# Minibinder side chains against a nucleotidyl transferase domain

The target was a polymerase nucleotidyl transferase domain-containing protein from Sulfolobaceae.

Target sequence: MRVIYEERMEVLNNIEKYLNEIKSAVLEKDPKAKILLFGSFVRGNFRPDSDIDILIISEEFGDNPHKYAELVNYIRDKIKHYSLFEFHVVTKKTYEEWYRKFIDVYREI

Starting binder sequence: SEEREKELKEATKELIDKLDEREDAAEEEVEEARDSGDEEEIEKAEERLEKIEEALEALKEFYRRDLRRDPDRQLSKFLKLIFGVPMLLRALQ

Co-folded model of the target and the binder:
């Protein structure tokens, strides 16, 4: 509990650093990917136990469990303190059909 | 909060209905594979049916959940839950 709180505060106090590292890692693997930050963090109702939702739109890595694991593991190796982040990795088609209607407020990073 | 719950319930129900139809088709594929006697085709058809059944069970459990508590967390869980479902809904070749 206490260690998790400290890790979460480290991330939150340095959020732009972590977001830049996530962006860099993703674009290294797929330069055409788009990355959206959404959820309570962007909406402004973030709670201490909330996650930071990251949506990665990638034709190469989307909609495939093996490619998902490959990309997410790569990101986690880069940022060390990753438990605060929830990664969603989809193709543009899946984003348009199933995700977009629920993502009304977002920030492209 | 009640508006977000309604949206998630409706989307969950829609996916359940679509996967129920897909399950019917997948059950027929298993029967056809078994009639063929091709062990590799039987295994593939059974694995596909199993994945559809697992997705249905998870969605039905989510449908019963009280989604008013922490709506942004429930949305995040929903989006994570439906990972892979679009692939399951695609027509078989």

All structures, and the effects of all substitutions, were computed predictions rather than measurements.

## The face of binder helix 3

The first candidate put lysine in place of the binder's Ser76, glutamine in place of Ile82, leucine in place of Phe83 and isoleucine in place of Met87. According to the structural model, binding fell sharply. Ser76 had hydrogen-bonded to target Asp53, while Ile82, Phe83 and Met87 had rested on target Tyr99, Tyr68 and Asp63, respectively. No reliable arrangement emerged to show which change mattered.

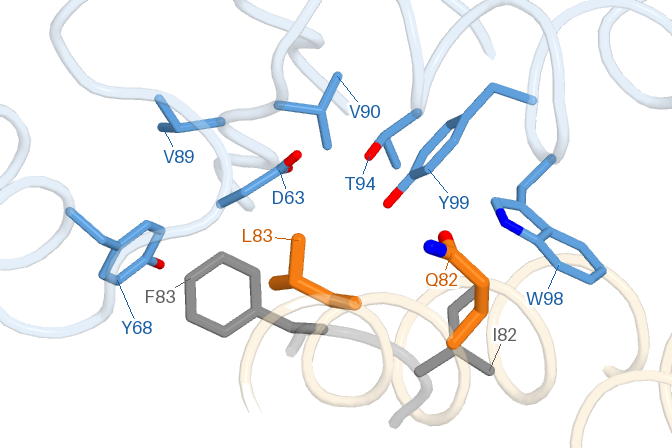
Leucine in place of Phe83 and glutamine in place of Ile82 near target Tyr68 and Tyr99, with old side chains gray, new ones orange and target residues blue. In every panel, a dashed line is a polar contact in that particular model; the discussion ignores those that don't recur across predictions.

With phenylalanine in place of Leu15, glutamate in place of Lys18, tyrosine in place of Phe78 and glutamate in place of Lys80, the binder was predicted to fall far short of the starting design. Its placement was uncertain, but reversing the charge at 80 may have turned a salt bridge with target Glu86 into repulsion.

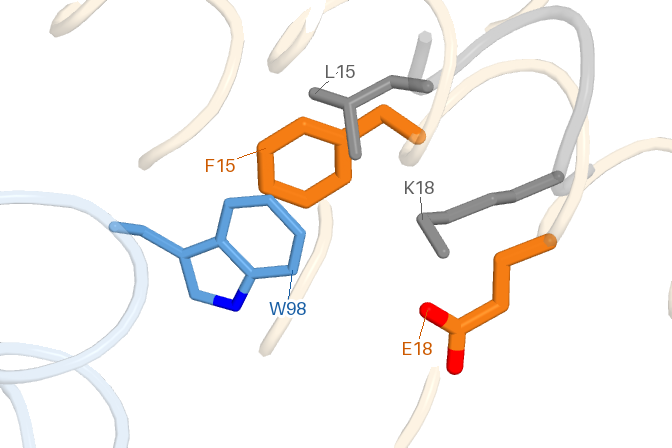
Phenylalanine in place of Leu15 and glutamate in place of Lys18, beside target Trp98.

When asparagine in place of Ser76, methionine in place of Leu79, tyrosine in place of Lys80 and tryptophan in place of Phe83 were modeled, the complex was strongly destabilized. Leu79 had nestled against target Phe38 and Tyr99. Larger side chains may have crowded this face, although the model settled on no clear geometry.

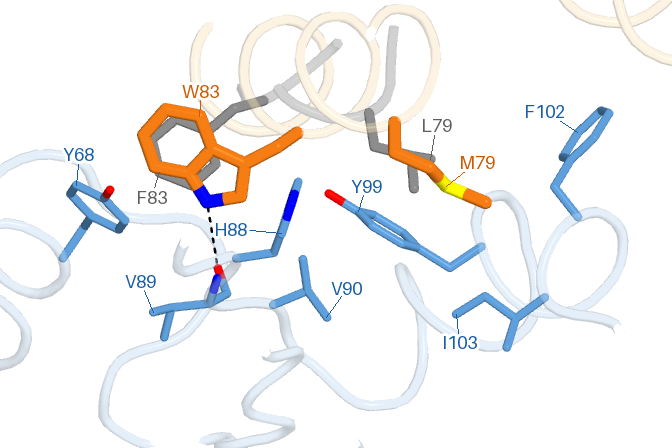
Tryptophan in place of Phe83 and methionine in place of Leu79, near target Tyr68, His88 and Tyr99.

## Around target Trp98 and Phe102

Next came alanine in place of Glu7, glutamate in place of Asp35, glutamate in place of Lys44 and isoleucine in place of Pro86. The predicted consequence was a gain, and this candidate became the current lead. Glu7 and Pro86 had only grazed the target, whereas Ala7 packed against target Phe102 and Ile86 against target Trp98. Nonpolar contact with these rings probably helped, and removing proline may have steadied helix 3. Positions 35 and 44 made no lasting target contact.

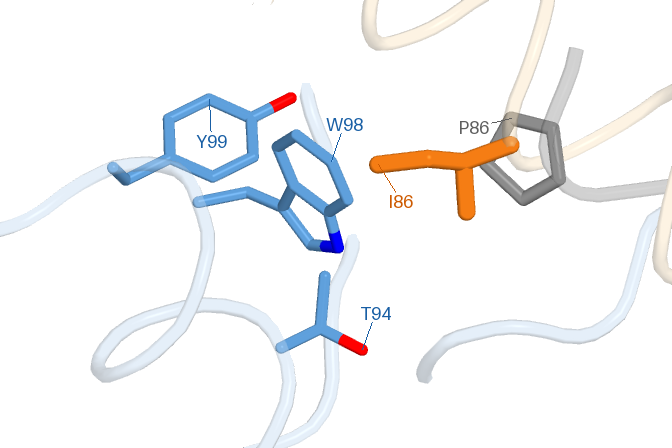
Isoleucine in place of Pro86 near target Thr94, Trp98 and Tyr99, with the old binder laid onto the new pose.

Leucine in place of Ala11, tryptophan in place of Leu15, aspartate in place of Arg73 and tyrosine in place of Met87 greatly lowered predicted affinity. Trp15 scarcely reached target Trp98, which Leu15 had covered. Asp73 gained hydrogen bonds to target serines, but lost the salt bridge to target Asp49 and faced like charges there and at target Asp53. Leu11 and Tyr87 kept their predecessors' partners.

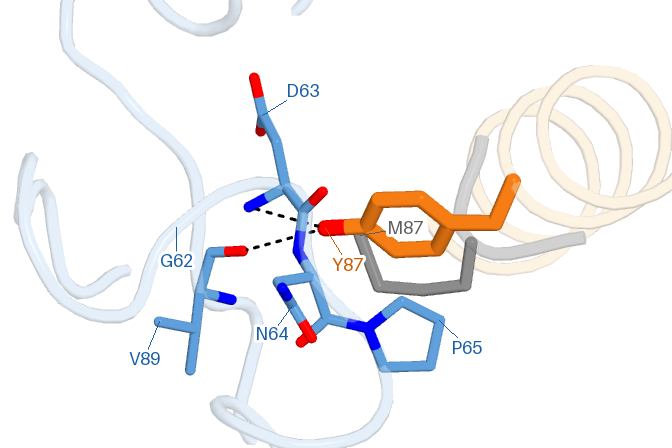
Tyrosine in place of Met87, beside target Asp63, Asn64 and Pro65.

## Target Arg43 and the neighboring surface

Asparagine in place of Asp72 amounted to a loss for predicted binding. Aspartate had formed a salt bridge with target Arg43 and a hydrogen bond with target Asn45. The neutral amide held neither, and the salt bridges from binder Asp70 and Arg73 also disappeared, suggesting that this edge had loosened.

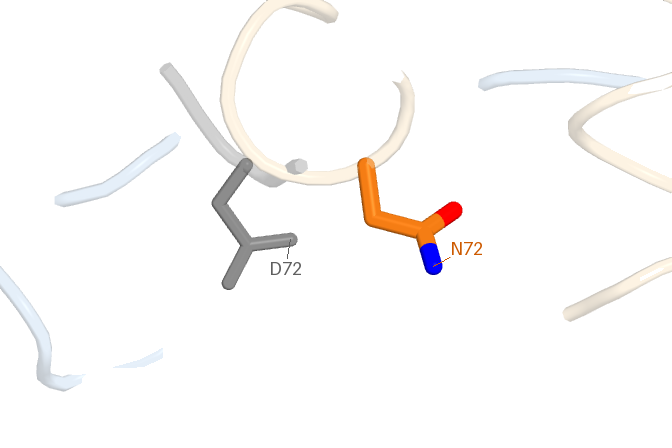
Asparagine in place of Asp72, with the old binder laid onto the new pose and no target residue near enough to draw.

According to the model, serine in place of Ala11, phenylalanine in place of Asp72, glutamate in place of Leu79 and leucine in place of Met87 weakened binding severely. No dependable pose was found. One plausible cost was burying a carboxylate where Leu79 had met target Phe38 and Tyr99.

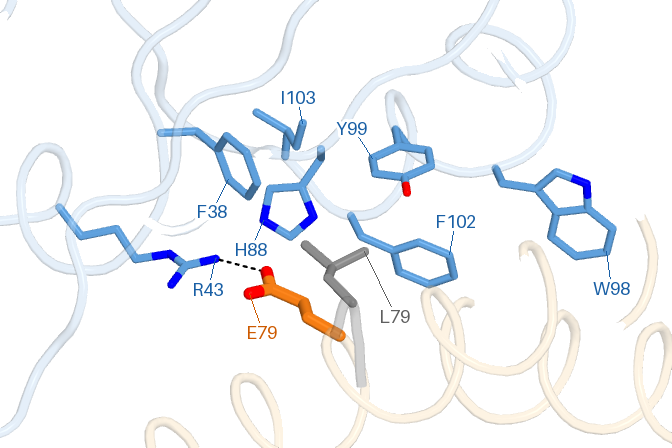
Glutamate in place of Leu79, among target Phe38, Tyr99 and Phe102.

A candidate with tyrosine in place of Arg73, proline in place of Phe78, glutamate in place of Ile86 and isoleucine in place of Met87 badly underperformed the current lead in prediction. It could not be positioned with confidence. Proline removed a ring that had lain on target Phe102 and, lacking a backbone hydrogen-bond donor, may have disrupted helix 3.

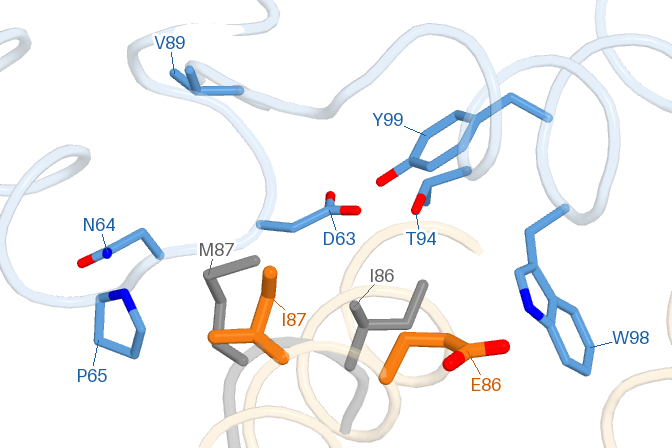
Isoleucine in place of Met87 and glutamate in place of Ile86 near target Pro65 and Trp98, with the variant laid onto the earlier pose.

Modeling glutamine in place of Ala7 and asparagine in place of each of Asp70, Leu79 and Lys80 left the complex much less stable. The new contacts were unresolved, but amides seemed poor replacements for two nonpolar contacts and for the charges paired with target Arg47 and Asp51.

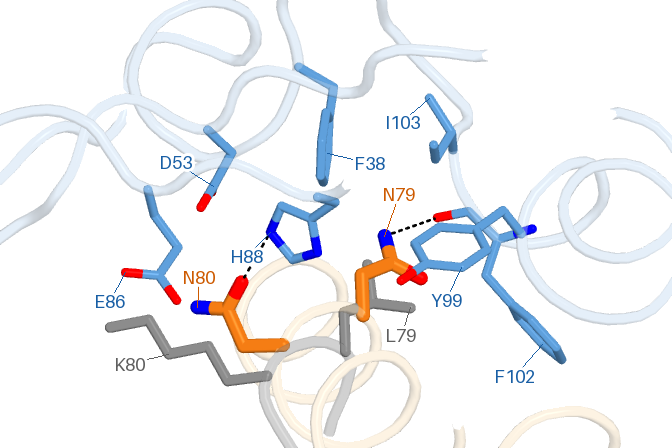
Asparagine in place of both Leu79 and Lys80, near target Phe38, Glu86 and Tyr99.

## Target Trp98 and the end of binder helix 3

For glutamine in place of Leu15, the computed consequence was weaker binding. Glutamine still touched target Trp98, but binder Glu14 lost that ring and binder Ala11 lost target Phe102. A polar side chain apparently anchored helix 1 less well than leucine.

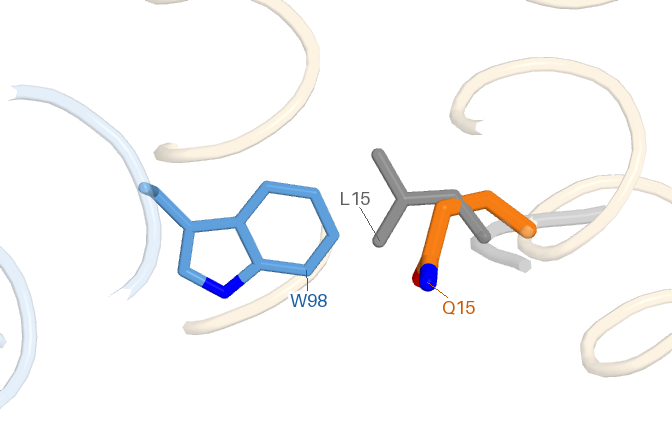
Glutamine in place of Leu15, beside target Trp98.

Glutamate in place of Asp72, isoleucine in place of Lys80, tryptophan in place of Ile86 and valine in place of Met87 together lowered predicted affinity. Glu72 retained the salt bridge to target Arg43 but approached target Asp104, a like charge. Ile80 could not pair with target Asp51, Trp86 stayed on target Trp98, and the shorter Val87 kept target Pro65 but lost target Asp63.

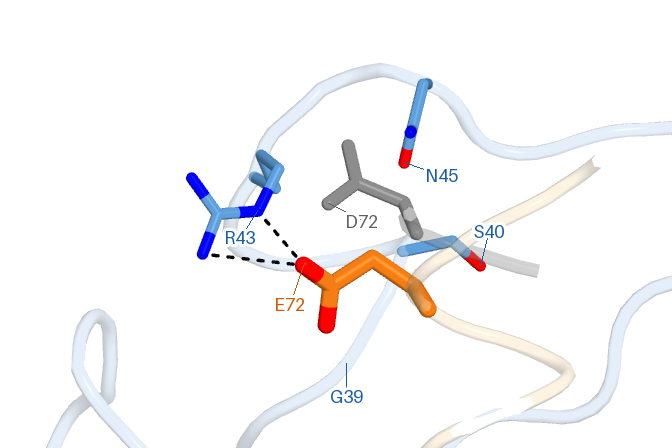
Glutamate in place of Asp72, near target Ser40, Arg43 and Asn45.

Glutamine in place of Lys80, valine in place of Ile82, tyrosine in place of Ile86 and glutamate in place of Arg90 added up to a large predicted loss. Val82 remained on target Trp98, and Tyr86 added hydrogen bonds to target Glu97 and Trp98. However, the salt bridges from 80 to target Asp51 and from 90 to target Asp63 vanished, which perhaps outweighed those additions.

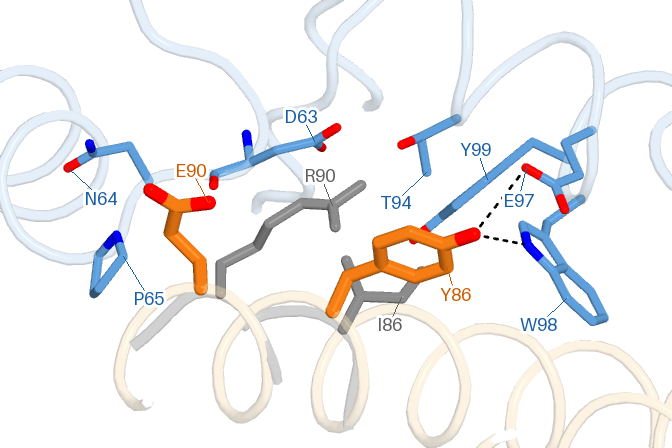
Tyrosine in place of Ile86 and glutamate in place of Arg90, near target Asp63, Glu97 and Trp98.

According to the model, serine in place of Ala91 left binding essentially unchanged, and it was not kept. Both small side chains merely brushed target Pro65.

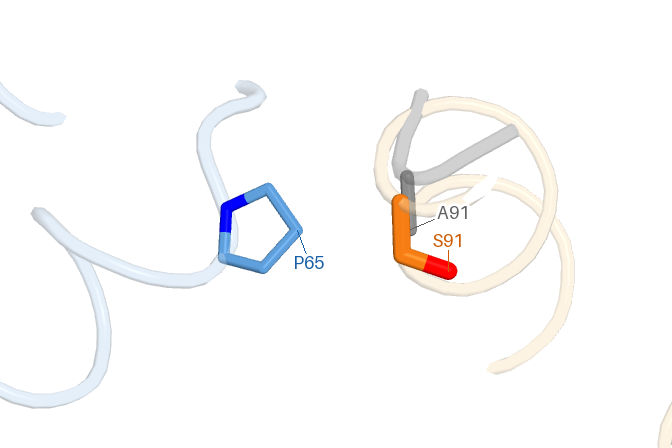
Serine in place of Ala91, beside target Pro65.

Assessed alone, glutamate in place of Ile86 was predicted to underperform the current lead. It still lay against target Trp98, but contacts from binder Ala11, Glu14 and Asp70 were lost. A charge probably suited the ring less well than a branched hydrocarbon, even though hydrogen bonds appeared elsewhere.

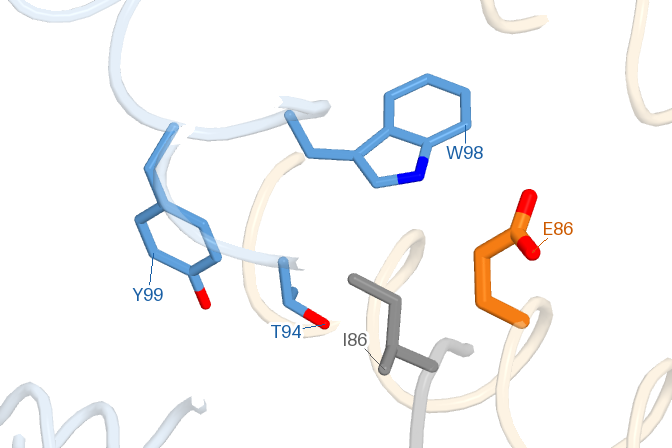
Glutamate in place of Ile86, near target Thr94, Trp98 and Tyr99.

When isoleucine in place of Leu8, leucine in place of Phe78, valine in place of Ile82 and serine in place of Ile86 were modeled, the complex was greatly destabilized, with no trustworthy pose. All four original residues had contacted target Trp98 or Phe102, and shrinking three of them may have left those rings poorly covered.

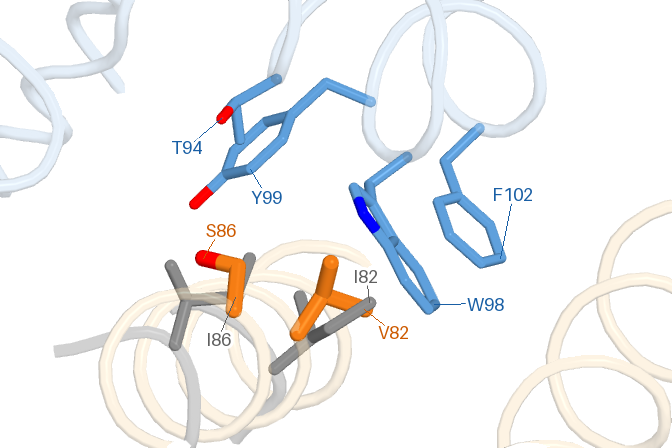
Valine in place of Ile82 and serine in place of Ile86, near target Trp98 and Phe102.

The next candidate carried tyrosine in place of Lys18, asparagine in place of Arg73, lysine in place of Phe78 and isoleucine in place of Leu79. The predicted consequence was a steep loss. Its docking was ambiguous, but a charge where Phe78 had met target Phe102 was a likely liability.

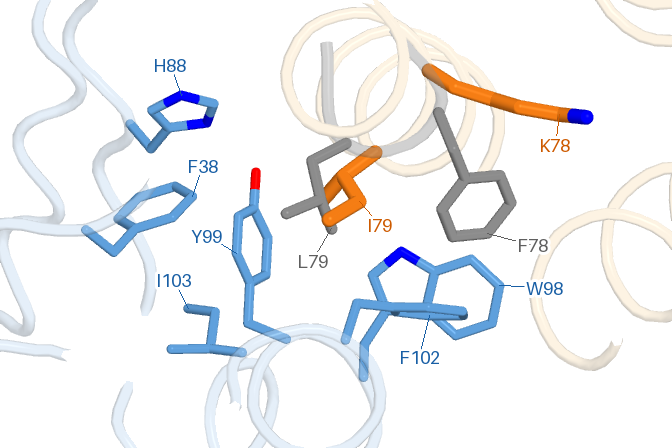
Isoleucine in place of Leu79 and lysine in place of Phe78, near target Phe38, Tyr99 and Phe102.

## The target strand and its surroundings

Histidine in place of Phe83 raised predicted affinity, giving a new current lead. Phenylalanine had packed on target Tyr68 and the strand from His88 to Val90. Histidine stayed against target Val90 and hydrogen-bonded to target Asp63, so a ring with polar atoms apparently suited this partly polar site. Binder Lys80 meanwhile traded its salt bridge to target Asp51 for a hydrogen bond to target Tyr68.

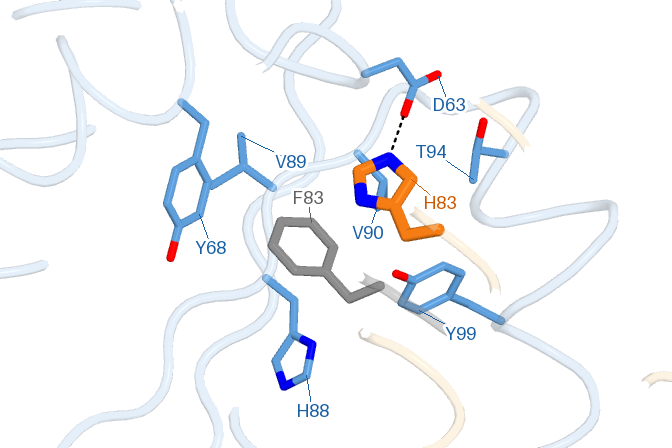
Histidine in place of Phe83, near target Asp63, Tyr68 and Val90.

Isoleucine in place of Leu8, leucine in place of Asp72, glycine in place of Arg73 and leucine in place of Ile82 proved a gain for predicted binding, and all were carried forward. Ile8 stayed on target Phe102, while Leu82 reached target Tyr99 as well as Trp98. Leu72 lay against target Arg43, a contact asparagine had failed to hold, and Gly73 gave up target Asp49. Better packing may have offset the two lost salt bridges, but no substitution could be credited individually.

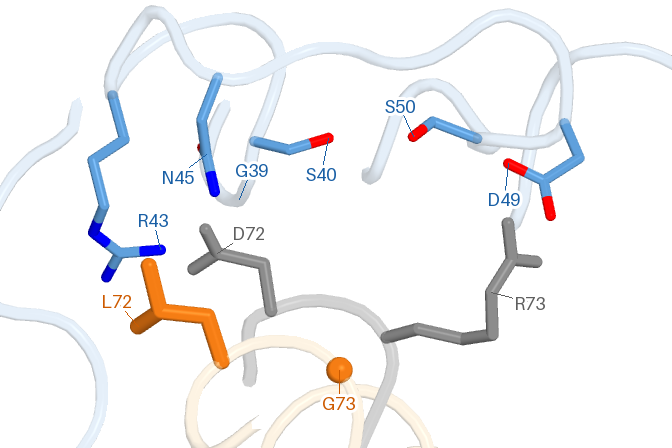
Leucine in place of Asp72 and glycine in place of Arg73, near target Arg43 and Asp49.

According to the model, alanine in place of Leu15, histidine in place of Leu79, tryptophan in place of Ile86 and lysine in place of Arg90 sharply reduced binding. The binder found no convincing position. Alanine offered target Trp98 little surface, and histidine brought polarity among target Phe38, Tyr99 and Phe102, either of which could have hurt.

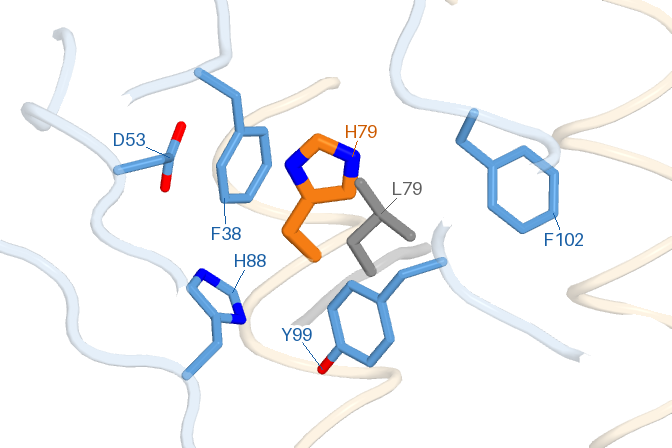
Histidine in place of Leu79, among target Phe38, Tyr99 and Phe102.

## The interface as a whole

The best design was the candidate that introduced Leu72 and Leu82. Its interface was modeled with confidence, and its predicted binding far exceeded that of the starting design.

Final binder sequence: SEEREKAIKEATKELIDKLDEREDAAEEEVEEARESGDEEEIEEAEERLEKIEEALEALKEFYRRDLRRDPLGQLSKFLKLLHGVIMLLRALQ

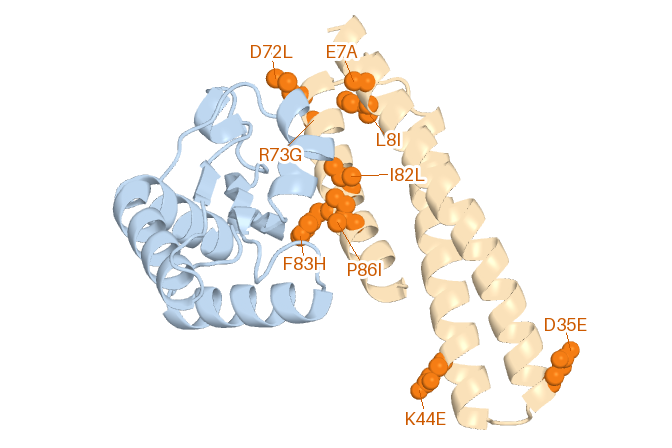
The final complex, with the target pale blue, the binder pale orange and side chains that differ from the start as orange spheres.

The predictions favored nonpolar cover for the target's aromatic residues. Binder Ala7, Ile8, Leu75 and Phe78 met target Phe102, while Ala11, Leu15 and Leu82 met target Trp98, and Leu79 spanned target Phe38, Tyr99 and Phe102. Single substitutions supported leucine over glutamine at 15 and isoleucine over glutamate at 86, although Ile86 finally rested on target Asp63 and Thr94. They also supported histidine at 83, which ended up hydrogen-bonded to the backbone of target Val89.

At the rim, the predictions favored keeping binder Lys80 and Arg90 near target carboxylates, Asp70 near target Arg47, and Met87 against target Pro65. Position 72 accommodated aspartate or leucine against target Arg43, but fared worse with asparagine. Every candidate that altered 78, 79, 80 or 87 did worse, though always with several substitutions at once. The main things to avoid appeared to be polar or undersized side chains in the aromatic core, proline within helix 3, and acidic residues facing the target's own acids.